Side-chain swaps in a nanobody against a bacterial (2Fe-2S) ferredoxin domain-containing protein

Target sequence: MAPPLKAIGAEWQGAVLVCGKCTKKVGGGFGKKARTPLAKLLRKLLGLKKGRKAPLGIVETRCLGLCPKNAVAMIDARRPDQWLVVPKGADVAELAARIARVP

Starting nanobody, numbered sequentially along the chain: EVQLVESGGGLVQAGGSLGLSCSASGLISRIVYAGWYRQAPGKQREFVARILKNGDTKYADTVKGRFTISRDNAKNTVYLQMNSLKPEDTAVYYCSSDIFGLGEYWGQGTLVTVSS

All structures and effects on binding described here were inferred by computation, and none was observed experimentally.

1. The first candidate carried G101L+L102I in the nanobody's CDR3. The starting design, which served as the template, had no reliable placement on the target, so neither old residue had known partners. Predicted binding was weaker. The candidate could not be placed reliably either, leaving no contacts to explain the loss.

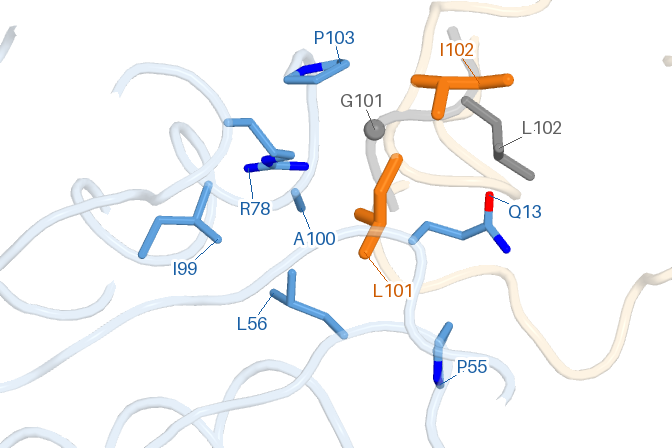
G101L+L102I near target Q13, P55 and L56, with old side chains in gray, new ones in orange and target residues in blue. Each close-up shows one of several predicted models, with close polar atoms joined by dashes; the description keeps to bonds found in a majority of the models.

2. R30E+L52Q reversed a charge in CDR1 and made a hydrophobic CDR2 position polar, again at residues with no established contacts. The pair was expected to hurt. The binding mode remained uncertain, and neither swap could be singled out as the cause.

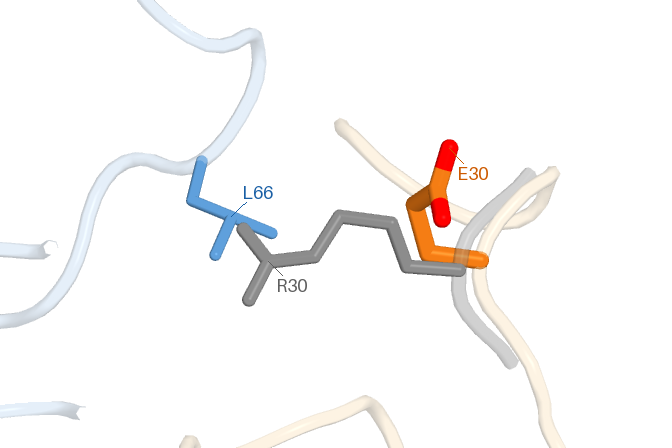
R30E near target L66, with the old binder laid onto the new pose.

3. K53I replaced a CDR2 lysine, also without known partners, with a branched hydrophobic residue. Predicted affinity increased greatly. The nanobody now adopted a well-defined position, with I53 against target L46 at the end of a helix. Isoleucine probably covered this leucine better than a flexible, charged lysine could. The candidate became the template.

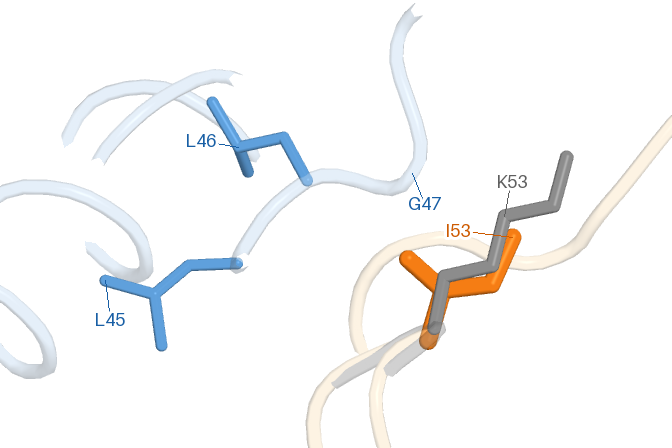
K53I beside target L45, L46 and G47.

4. N54W+K58N altered two more CDR2 residues. N54 had rested against target L45, while K58 had lain along target E94 and formed a salt bridge with it. The predicted effect was strongly negative, and the complex lost its defined arrangement. Tryptophan may have been too bulky beside L45, and asparagine could not preserve the charge pair, but their separate costs were unknown.

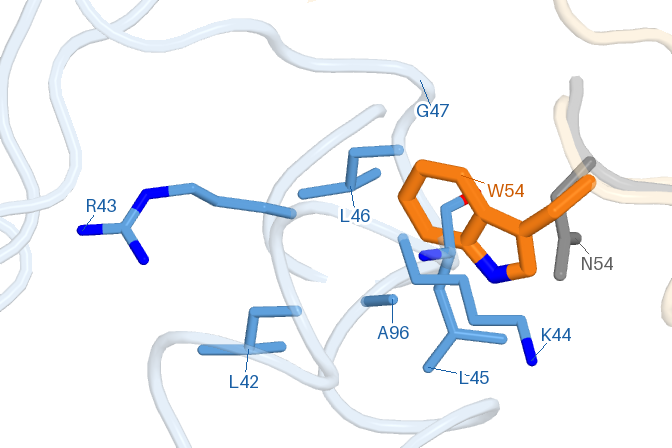
N54W near target K44, L45, L46 and G47, with the variant laid onto the template's pose.

5. D98L exchanged a CDR3 aspartate, which touched target A100 and R101, for a nonpolar residue of similar size. The swap was predicted to impair binding severely. No dependable model of the complex remained. Leucine may have fitted the site poorly, or the loss of a polar group near the arginine may have mattered.

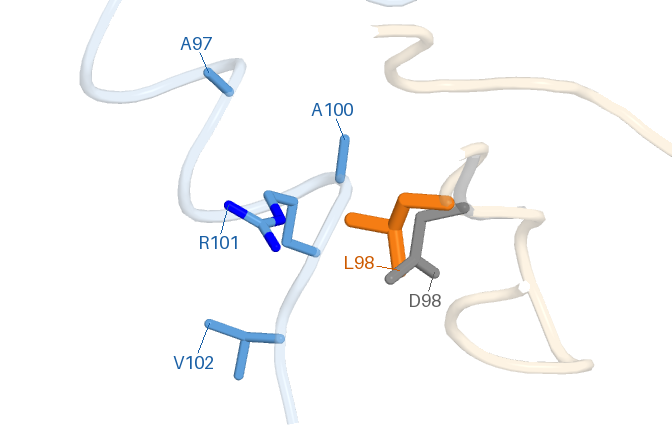
D98L near target A100, R101 and V102, with the variant laid onto the template's pose.

6. N54S+K58R changed the residues that met target L45 and E94, respectively. Predicted binding was stronger. S54 stayed against L45 and added a hydrogen bond to its backbone. R58 kept the E94 salt bridge and formed another with target D91, while nanobody R50 gained contact with target A97. A short hydroxyl side chain plausibly suited the helix end, and arginine's broad charged group could span two acids. Both swaps entered the template, with the credit undivided.

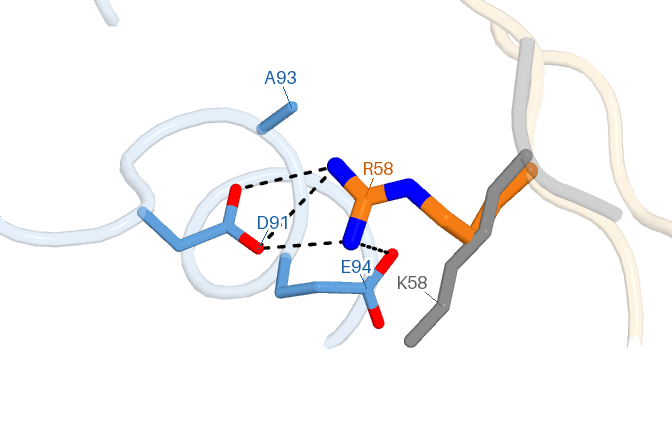
K58R beside target D91, A93 and E94.

7. R50F+D98F replaced two charged residues with aromatic rings. In CDR2, R50 had formed a salt bridge with target E94 and touched A97. In CDR3, D98 had contacted target R101 and hydrogen-bonded to the V102 backbone. Predicted affinity increased. F50 lay across target A93, E94 and A97, and F98 met A100 and R101. Nanobody V32 also reached target L46, and L52 reached L45 and A93. Broader nonpolar contact apparently outweighed the lost polar links, which included the R58 bridge to E94 and backbone hydrogen bonds from nanobody F100 to target R78 and A100. The pair was carried forward.

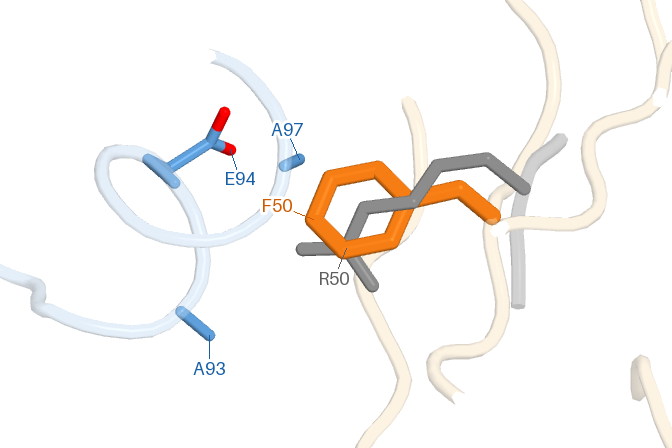
R50F beside target A93, E94 and A97.

8. F98L put leucine in place of the ring that contacted target A100 and R101. This was expected to hurt considerably. L98 touched the same two residues, but nanobody V32 lost target A100 and nanobody F100 lost target L46. Leucine had now fared badly here in two templates, suggesting that its shape disturbed the seating of neighboring residues.

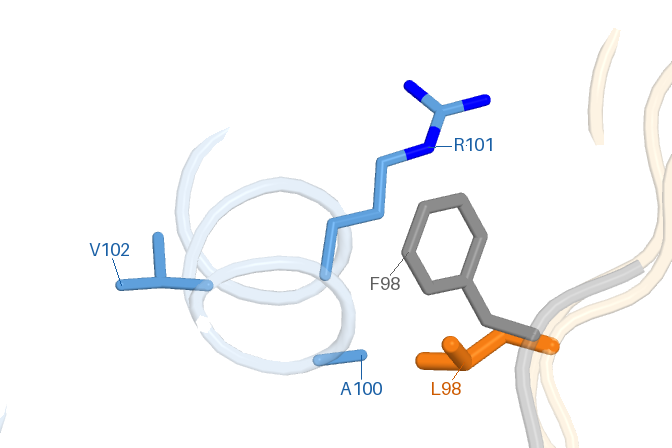
F98L beside target A100, R101 and V102.

9. G101Q added a polar side chain to a CDR3 glycine that only grazed target Q13. Predicted binding was essentially unchanged. The glutamine made fuller contact with Q13, but nanobody F100 slipped away from target L46. A gain at the edge of the interface may have been offset by a loss nearer its center. The template kept glycine.

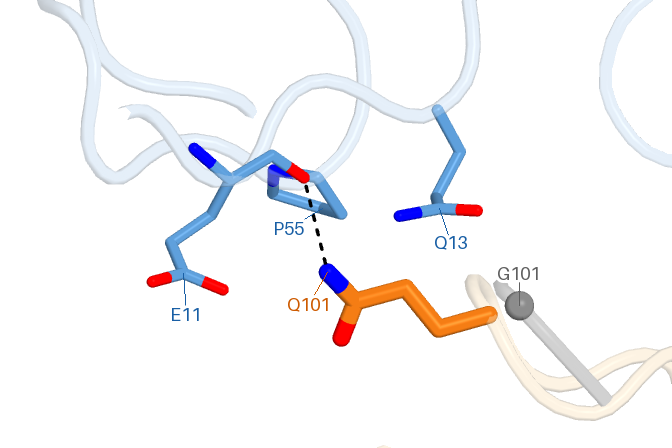
G101Q near target E11, Q13 and P55.

10. S54Y enlarged the CDR2 serine that touched target L45 and hydrogen-bonded to its backbone. Predicted affinity decreased. Y54 met target G47 instead, and both interactions with L45 disappeared. The tyrosine hydroxyl, held at the far end of a ring, probably could not reach the backbone that serine had engaged at close range.

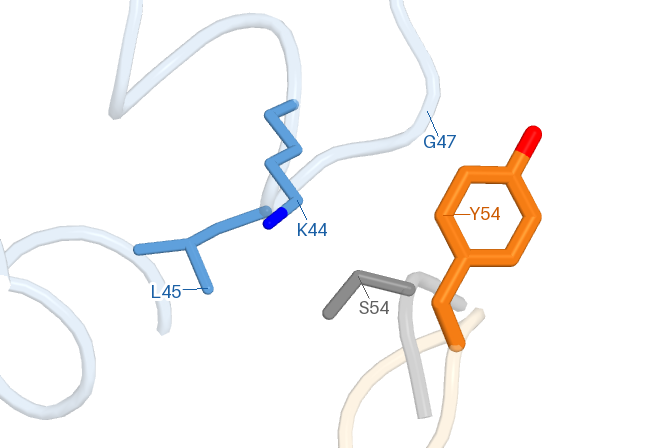
S54Y near target K44, L45 and G47.

11. V32I+S54K lengthened two side chains. V32, in CDR1, had contacted target L46 and A100, and S54 had been hydrogen-bonded to L45. The predicted effect was negative. I32 only brushed its partners, and K54 shifted to target G47, as tyrosine had. Nanobody L52 also lost L45, and F100 lost L46. The longer residues seemed to loosen the fit around the target's two leucines, although either swap could have been responsible.

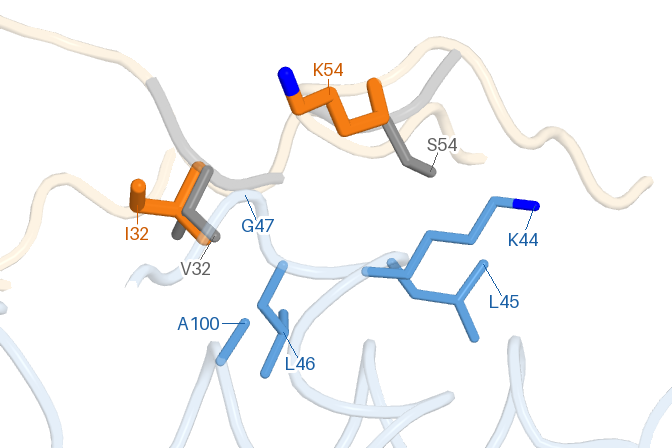
V32I+S54K near target L45, L46, G47 and A100.

12. Y33F+I53S removed the hydroxyl from a CDR1 tyrosine lying against target A97 and R101, and introduced one where isoleucine had covered target L46. Predicted binding was much weaker. F33 retained both partners. S53 hydrogen-bonded to the backbones of target L46 and G47, but neither it nor nanobody F100 made nonpolar contact with L46. Uncovering that leucine was a likely cost that the new hydrogen bonds did not repay, though the tyrosine hydroxyl may also have mattered.

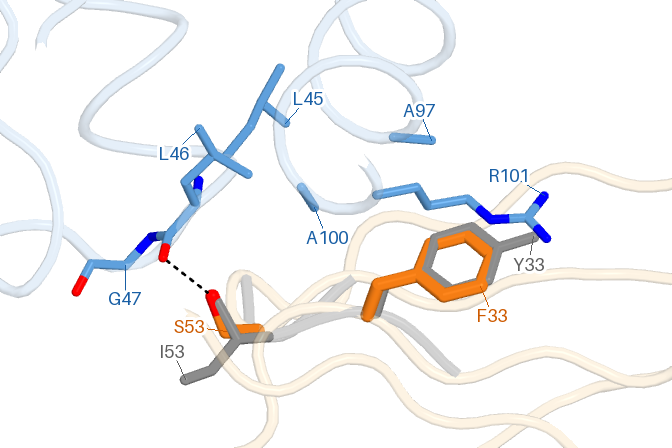
Y33F+I53S near target L46, G47, A97 and R101.

13. F50N+I53Y changed the CDR2 ring spanning target A93, E94 and A97, together with the isoleucine on target L46. The combination was predicted to impair binding greatly, and the nanobody's placement became uncertain. Asparagine presumably covered too little of the helix, while tyrosine may have been too large at position 53. The candidate did not distinguish these explanations.

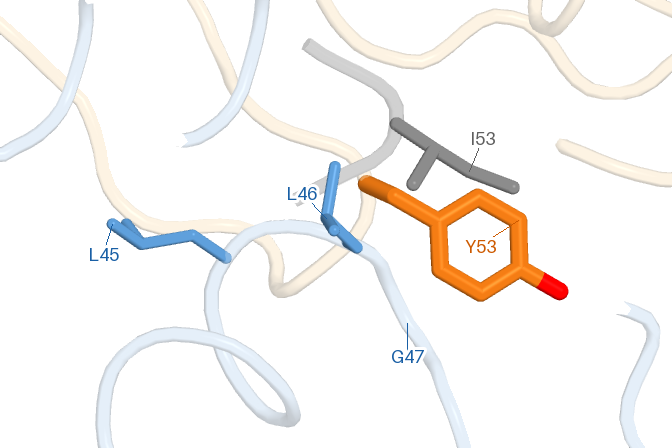
I53Y near target L45, L46 and G47.

14. Y33D substituted an acid for the CDR1 ring that contacted target A97 and R101. Predicted affinity fell sharply, with no trustworthy arrangement of the complex remaining. Although aspartate can pair with arginine, this site probably needed a broad surface against the alanine and the arginine's aliphatic stem, which a short, charged side chain could not supply.

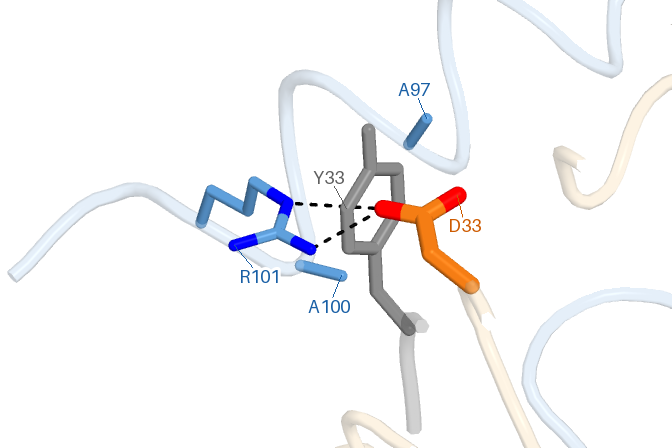
Y33D near target A97, A100 and R101.

15. F100L reduced the CDR3 phenylalanine that reached target L46, L48, P55 and L56. Predicted binding weakened. L100 kept only the proline contact and lost the leucines. Hydrophobic character alone was evidently insufficient, and the ring's reach seemed necessary to span this patch.

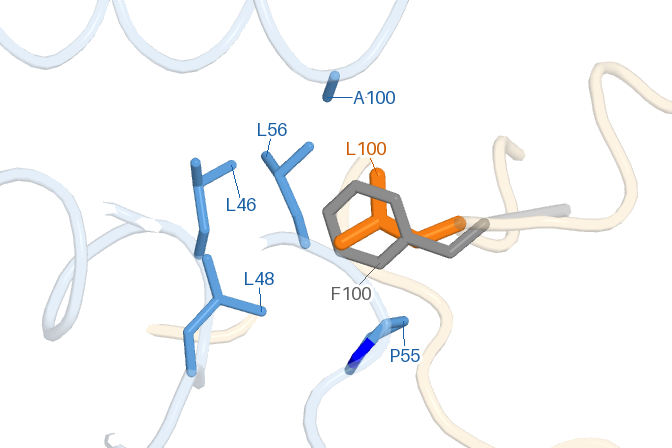
F100L near target L46, L48, P55 and L56.

16. F98N placed a small, neutral amide where the CDR3 ring had touched target A100 and R101. The swap was expected to help. N98 retained both partners, and nanobody Y33 and F100 each gained contact with target A100. The smaller residue may have let its neighbors settle closer. Size alone could not explain this, since leucine had fared badly, but asparagine, aspartate and phenylalanine all end in flat groups that may fit where leucine's forked tip did not. This candidate became the template.

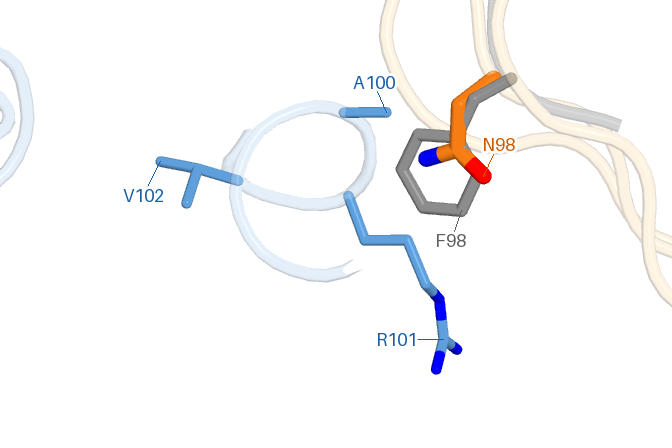
F98N beside target A100, R101 and V102.

17. F100Y added a hydroxyl to the CDR3 ring, which now contacted target L46, L48, P55, L56 and A100. The predicted effect was about neutral. Y100 hydrogen-bonded to the L46 backbone and stayed against L48 and P55, but gave up its other nonpolar contacts, and nanobody Y33 lost target A100. The hydrogen bond appeared roughly to balance these losses. Phenylalanine was retained.

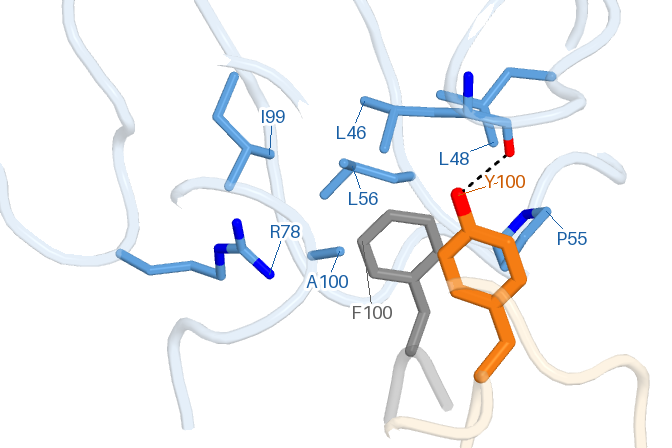
F100Y near target L46, L48, P55, L56 and A100.

The best design was candidate 16, which differed from the start by R50F+K53I+N54S+K58R+D98N. Its predicted binding was far stronger, and its interface was modelled with confidence.

Final sequence: EVQLVESGGGLVQAGGSLGLSCSASGLISRIVYAGWYRQAPGKQREFVAFILISGDTRYADTVKGRFTISRDNAKNTVYLQMNSLKPEDTAVYYCSSNIFGLGEYWGQGTLVTVSS

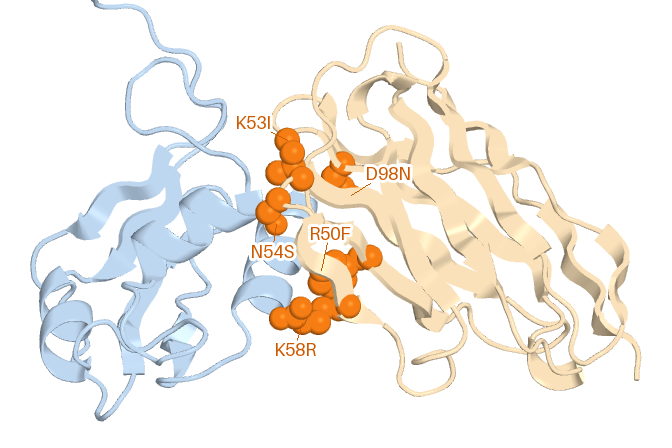
The final complex, with the target in pale blue, the nanobody in pale orange and the side chains that differ from the start as orange spheres.

The predictions favored a binder that covered two neighboring surfaces of this target. The first comprised L45 and L46 and the loop residues L48, P55 and L56. Here the nanobody did best with a branched hydrophobe at 53, a phenylalanine or tyrosine ring at 100, and a small serine at 54 that could hydrogen-bond to the L45 backbone. Nanobody V32 and L52 linked this patch to the second surface, the helical face bearing target A93, E94, A97, A100 and R101. That face favored aromatic rings at nanobody positions 33 and 50 and asparagine at 98. Charge pairs bordered the interface, with nanobody R58 meeting target D91 and nanobody E104 meeting target R101. The latter arginine also hydrogen-bonded to framework Y37, though neither Y37 nor E104 was varied.

The predictions disfavored lysine at nanobody position 53, aspartate at 33, leucine at 98 or 100, and long or bulky residues at 54. Extra hydrogen bonds or peripheral contacts brought no predicted gain when they came at the expense of nonpolar cover on target L46.